# Minibinder substitutions against a TIP41-like protein

The binder covered an extended surface on the TIP41-like protein from Kickxellomycotina. At one end lay loops and a short helical stretch, next to them an acidic patch, and beyond that a set of strands bearing hydrophobic and basic side chains. The binder was a helical minibinder of 83 residues. All structures and binding outcomes described here came from a model, and none was measured.

Target sequence: MNIKHETFENDGLKGIKINDWEIHSSHKPILQNKGIEEYCQCLGFNVPEMLFGDNYLAVKHIPSGFSINLNALDALKLVEKGDKTSGMLKVKIAENWTKKSIEKNSSITKIVNPFDWTFSTKYNGTLLNEKQVKESEIGIDYEKLKIPEPLLFFDQNVLFEDDLGDNGVSSLSYKVRVMQSGFFILMRFFLRVDGVSVRIWDTRIYCSFENNLLIREITRKQSTFSDIANRIVRLDKDDEDLSMLNNSDFVNTLMNSPEFGSNEQILY

Starting binder sequence: DEELYRRFLELLRELGIDPDDYSDEFIEYLWAYYRYLVERYTPEETAAKLGRWYDRMVAREREQIIMLKNADKDPEVRERMLR

The two are predicted to dock like this:
Amino acid sequence: MNIKHETFENDGLKGIKINDWEIHSSHKPILQNKGIEEYCQCLGFNVPEMLFGDNYLAVKHIPSGFSINLNALDALKLVEKGDKTSGMLKVKIAENWTKKSIEKNSSITKIVNPFDWTFSTKYNGTLLNEKQVKESEIGIDYEKLKIPEPLLFFDQNVLFEDDLGDNGVSSLSYKVRVMQSGFFILMRFFLRVDGVSVRIWDTRIYCSFENNLLIREITRKQSTFSDIANRIVRLDKDDEDLSMLNNSDFVNTLMNSPEFGSNEQILY
Amino acid sequence: DEELYRRFLELLRELGIDPDDYSDEFIEYLWAYYRYLVERYTPEETAAKLGRWYDRMVAREREQIIMLKNADKDPEVRERMLR
């Protein structure tokens, strides 16, 4: 049975209206100096280099007024703040940059920026007008989601990204797909600190249109960088080729089981 | 400014990026990042950062096109959308 739906796209806004739901995604360039200053004032710390402050995913159930929003500001409000003794990751400057700096100024042999922030965030989305959120033993039925079904809308987007002074990547992004039966969202925080660690912190949200329930799954993976590098050597790759390490889907296949996982039901 | 945009286009061609092959939105994203970079970095650093970001953006856009074309027919594509 085909459910009536309407897709739309206007001025960087892409979306779909289906059943009693509206789902849309905003696509704008990164913020410039004025927007950066406003975010820094609000947050009290320096923001990622690529700040997509005008990007968001909005999911709304029109009759109830329930909504989910994924946005950079709310995510950055939950960034872990380190003190000098805990929670901080120190990075080194990439060797190519160090060689260049030595050539320009012989008194500089190594620059180690005191880097406190990876922008790691336990943000799981912004809910409004939910009736209840409760722990669930029932998770997302992934085998059902693998069965072919018409894809009515798909989008992916970035909320923020930073290259950690050329020593890795920190990013928050999402994918959304809408089918006749429901919708599925993956929001991923991906961190790779070269020579140090790798994190993949995922929030997955699934809704069946037949139900007034949502399932939200939260998983957090972390590994040392060396564990990932050892797995890549088994793929007969040179350690100098880091291009595959920019693909979080690939990195995720190399990582062990999550160190944290939970399932929640959201009633609206 | 027109001179800054001309230098941006020259950098794109040096990176092997033909602006005519891409949407206005995609070029606007690159242009916004270029403007951010030139205020903060040397030309060499700007080129390296922009090039690396271009590679990431292209990978993301290609995946979206593949997903839209194949997701309703290919179980492996649908599984990738869950990862």

Each variant carried one substitution and was compared with the running best, which at first was the starting design.

## The edges of helices 2 and 3

In the first variant, E28Q, the substitution fell on a helix 2 glutamate that rested against target Pro29. Predicted affinity stayed about level. Gln28 only grazed the proline, which suggested that neither the charge nor this small contact contributed much. The starting design remained the running best.

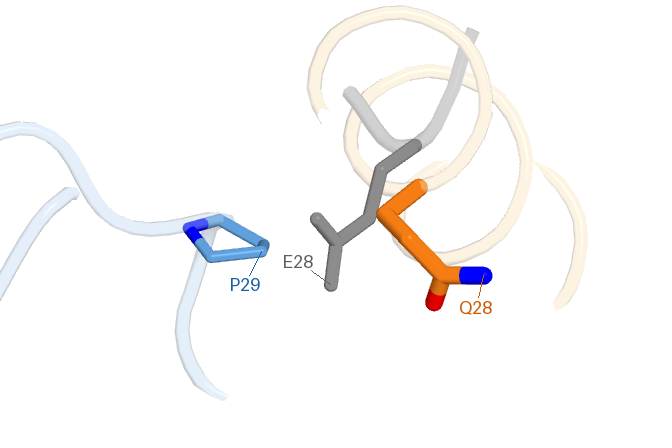
E28Q beside target Pro29, with the old side chain in gray, the new one in orange and target residues in blue. The close-ups each come from a single predicted structure, whose polar contacts are dashed; the text counts only contacts that most of the models share.

Q64S shortened a helix 3 glutamine that lay against target Phe154 and Gln156 and hydrogen bonded to Asp155. The substitution was predicted to be harmless, but it brought no gain and was not kept. Ser64 hardly reached Phe154 and Gln156, and the hydrogen bond was gone, as was a salt bridge from binder Glu63 to target Lys175. The contacts did not explain why these losses cost so little.

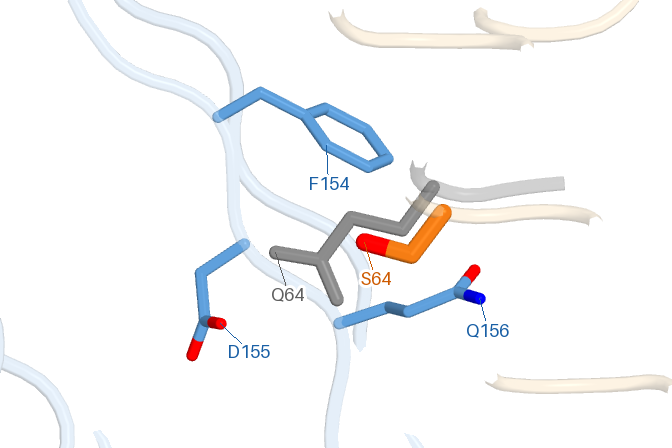
Q64S with target Phe154, Asp155 and Gln156.

Binder Glu25, in helix 2, only brushed target His27 before it was replaced in E25N. This variant ranked about the same as the running best and was set aside. Asn25 had no lasting contact with the target, as might be expected of a shorter side chain at the rim. Elsewhere, binder Lys49 gained a salt bridge to target Asp166 and binder Asp72 a hydrogen bond to the backbone of target Leu151, while the Glu63 bridge was lost.

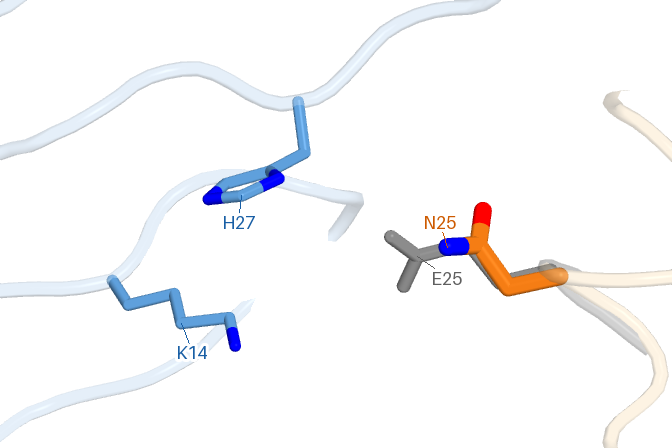
E25N with target Lys14 and His27.

## Hydrophobic contacts of helices 3 and 4

L82V trimmed a helix 4 leucine that nestled against target Tyr142, Leu145 and Phe184, with its backbone hydrogen bonded to Arg204. Predicted affinity was essentially unchanged, and leucine stayed. Val82 retained all of these contacts, although binder Glu63 again lost its salt bridge. This hydrophobic patch appeared to accept either aliphatic side chain.

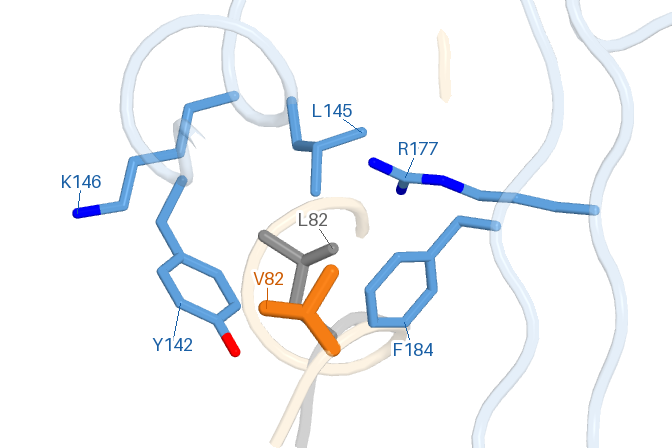
L82V among target Tyr142, Leu145, Lys146, Arg177 and Phe184.

W53Y exchanged one aromatic residue for another in helix 3, where the tryptophan had covered target Met50 and Phe52. Predicted affinity rose, and the variant became the running best. Tyr53 kept the contact with Met50 but not with Phe52, and binder Tyr33 now lay against target Glu49 in addition to hydrogen bonding with it. The smaller ring may have let neighboring helix 2 settle more closely on the target, though the contacts offered only a partial explanation.

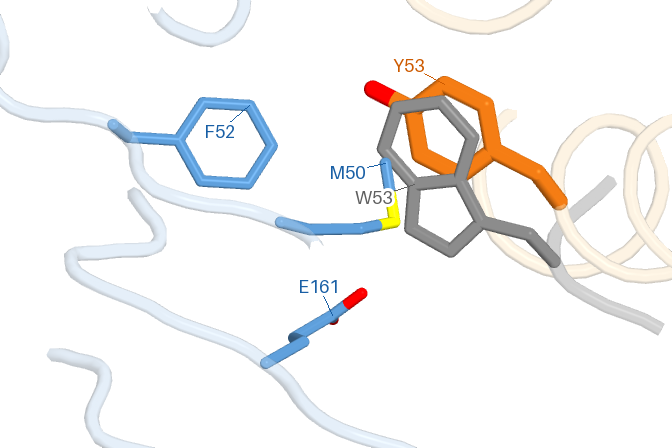
W53Y with target Met50, Phe52 and Glu161.

With Tyr53 in place, binder Met81 in helix 4 touched target Phe154, Lys175, Val176, Arg177 and Phe184. M81F put a rigid ring there. It ranked neither higher nor lower to any clear degree and was not carried forward. Phe81 reached only Phe154 and Lys175, while binder Met67 picked up a contact with target Leu151. A flexible methionine can follow an uneven surface more readily than a ring, but the narrower contact carried no evident predicted penalty.

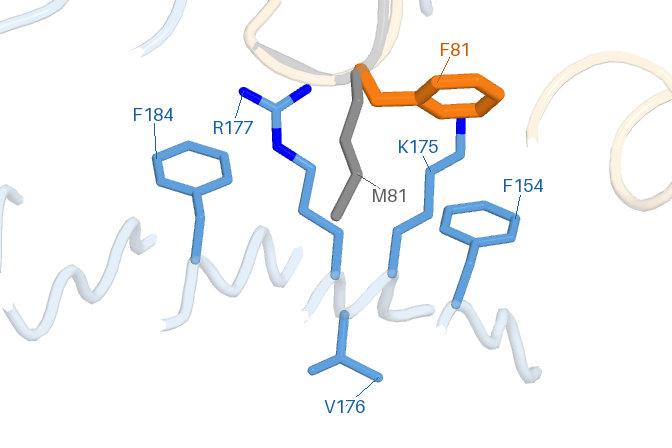
M81F with target Phe154, Lys175, Val176, Arg177 and Phe184.

## Helix 2 beside target Pro29 and Asn33

E39D shortened the binder glutamate that hydrogen bonded to target Asn33. The substitution was predicted to be harmless, and the running best stood. Asp39 kept the charge but made no persistent target contact, probably for lack of reach. The hydrogen bond therefore seemed dispensable.

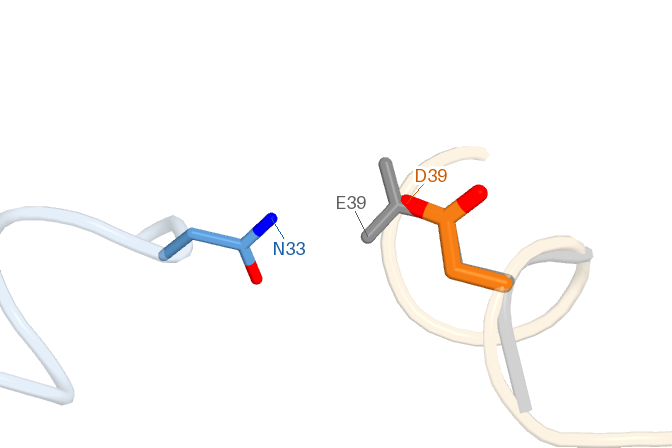
E39D near target Asn33.

E28D returned to the binder glutamate resting on target Pro29. Predicted affinity hardly moved, so the glutamate was retained. Like glutamine before it, Asp28 only skimmed the proline. Farther away, binder Met81 gained a contact with target Leu151, and the backbone of binder Arg83 lost a hydrogen bond to target Asn252. Both results at position 28 pointed to a tolerant edge site.

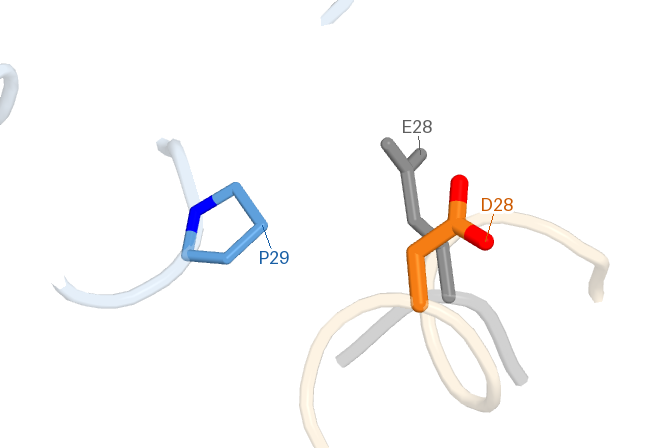
E28D beside target Pro29.

E39Q removed the charge from binder Glu39, the hydrogen bond partner of target Asn33, while preserving its length. The variant ranked level with the running best and was not adopted. Gln39 maintained the bond, as an amide of the same reach could. Keeping this bond and losing it had thus given much the same prediction.

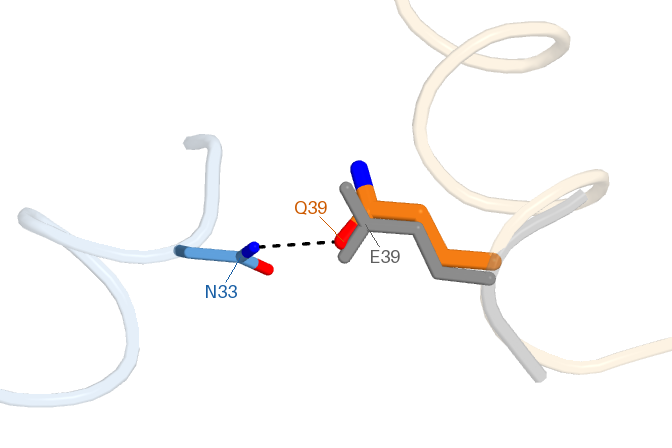
E39Q near target Asn33.

## The acidic patch and its surroundings

Binder Lys49, in helix 3, formed salt bridges with target Glu49 and Asp163. K49W replaced it with a large, uncharged aromatic residue. Predicted affinity fell, and the variant was discarded. Trp49 lay against target Asp163 and Asp166 but could not pair with their charges. Binder Tyr41 also lost both its hydrogen bond and its packing with target Glu49, while binder Met81 gained a contact with Leu151. The likely cost was covering carboxylates with a ring and leaving them without the lysine's positive charge.

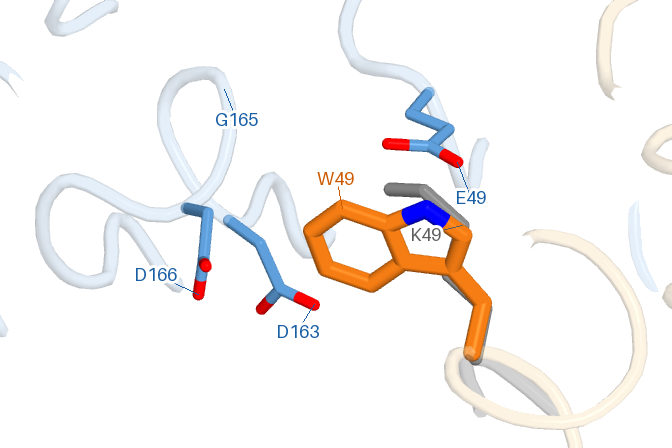
K49W with target Glu49, Asp163, Gly165 and Asp166.

Y36H altered a helix 2 tyrosine that sat against target Ile30, Ile36 and Glu49. It was predicted to be harmless, with no advantage that would displace the running best. His36 still touched Ile30 and Glu49, lost Ile36, and added a hydrogen bond to the backbone of Glu49. The new polar contact may have offset the reduced hydrophobic cover.

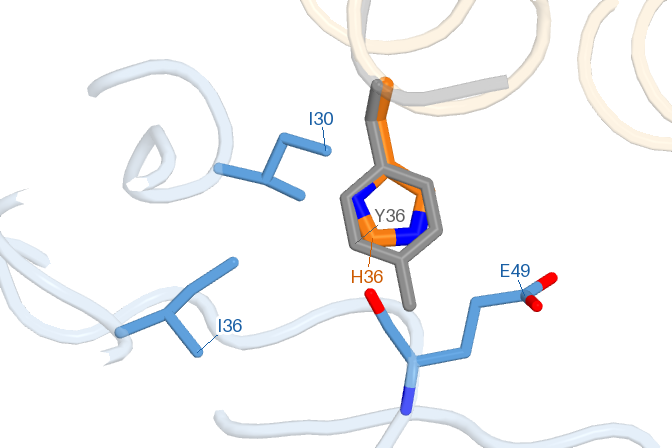
Y36H with target Ile30, Ile36 and Glu49.

E39Y placed an aromatic side chain where binder Glu39 had hydrogen bonded to target Asn33. Predicted affinity neither increased nor decreased appreciably, and Glu39 stayed. Tyr39 found no stable partner on the target, and the salt bridge between binder Glu63 and target Lys175 was lost. With acidic, amide and aromatic replacements all ranking alike, position 39 appeared to matter little.

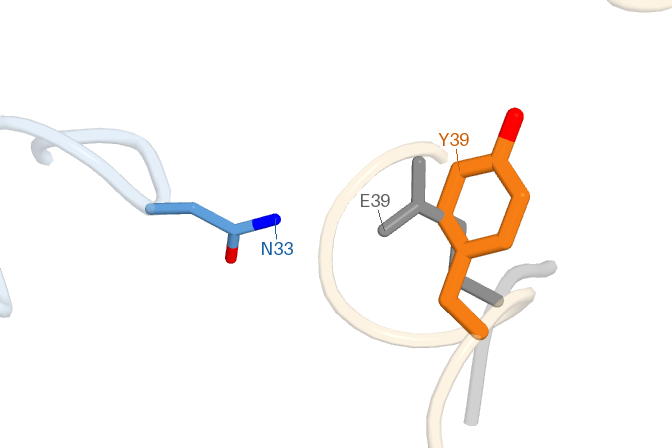
E39Y near target Asn33.

In K49F, phenylalanine took the place of the binder lysine that bridged target Glu49 and Asp163. This substitution was predicted to be harmful and was dropped. Phe49 made only a glancing contact with Asp163. Binder Glu63 also shifted onto target Gln156, giving up its bridge to Lys175 and its unfavorable proximity to Asp249. Since two rings of different size both ranked lower, the loss of positive charge at the acidic patch was a more plausible shared cause than tryptophan's bulk alone.

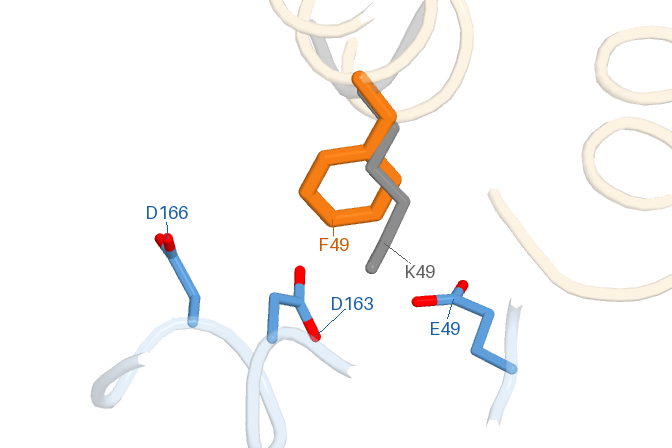
K49F with target Glu49, Asp163 and Asp166.

Y33W enlarged a helix 2 tyrosine that contacted target Ile30, Glu49 and Met50 and hydrogen bonded to Glu49. The ranking was about the same, and tyrosine was kept. Trp33 preserved the packing but not the hydrogen bond, and binder Lys49 lost its bridge to target Glu49. In helix 4, binder Met81 reached target Leu151, while binder Arg78 gained a hydrogen bond to the backbone of target Ile147 but came close to the like-charged Arg177. The ring's packing seemed to matter more than the hydroxyl, and Lys49 could apparently spare one salt bridge while it kept the other, to Asp163.

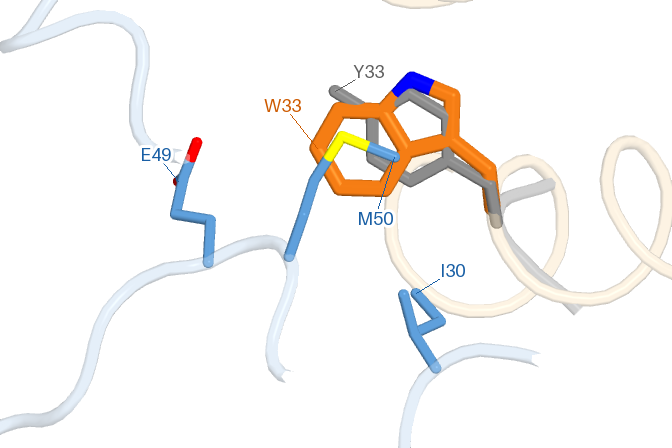
Y33W with target Ile30, Glu49 and Met50.

## Helix 3 beside target Leu151

A71F introduced a ring at a helix 3 alanine whose only target contact was Leu151. Predicted affinity increased, and this variant became the running best. Phe71 kept Leu151 and extended to target Arg177 and Met179. Binder Gln64 gained a hydrogen bond to target Gln156, and binder Leu82 gained a contact with target Lys146 while losing its backbone hydrogen bond to Arg204. The ring probably filled space that alanine had left open, since leucine, methionine and the long stem of arginine all offer surface suited to an aromatic group.

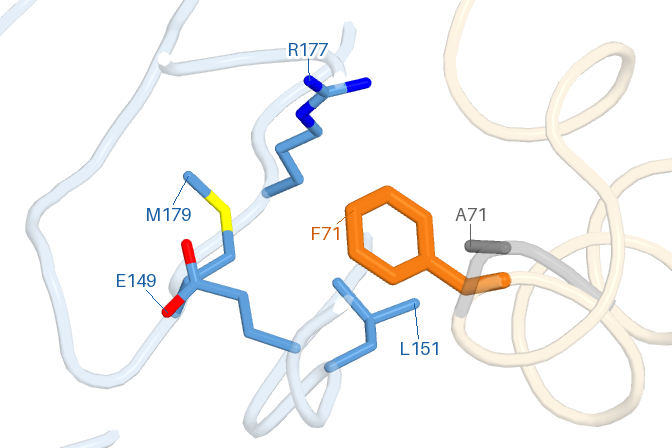
A71F with target Glu149, Leu151, Arg177 and Met179.

## The resulting interface

The best design overall carried W53Y+A71F. It ranked far higher than the starting design, and its interface was predicted with confidence.

Final binder sequence: DEELYRRFLELLRELGIDPDDYSDEFIEYLWAYYRYLVERYTPEETAAKLGRYYDRMVAREREQIIMLKNFDKDPEVRERMLR

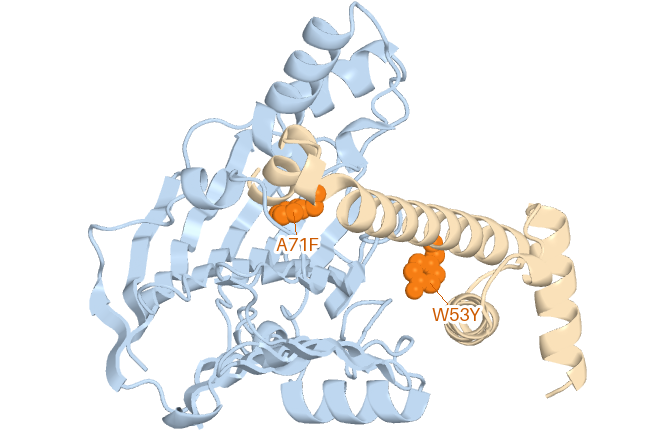
The final complex, with the target in pale blue, the binder in pale orange and the side chains that differ from the start as orange spheres.

The predictions favored a binder with aromatic or aliphatic side chains on the target's hydrophobic surfaces and positive charge facing its acidic patch. At binder position 71, phenylalanine was preferred to alanine against target Leu151, Arg177 and Met179. At position 53, tyrosine was preferred to the larger tryptophan over target Met50. Position 49 was best left as lysine, paired with target Glu49 and Asp163. Binder Arg52, Arg56 and Arg60 added salt bridges to target Asp166 and Glu161, although they were never varied.

The supporting contacts allowed some freedom. Near target Ile30, binder position 33 accepted tyrosine or tryptophan, and position 36 tyrosine or histidine. Around target Phe154 and Phe184, position 81 accepted methionine or phenylalanine, and position 82 leucine or valine. The substitutions tried at positions 25, 28, 39 and 64 made little predicted difference. The clearest thing to avoid was an uncharged aromatic ring in place of the lysine at the acidic patch.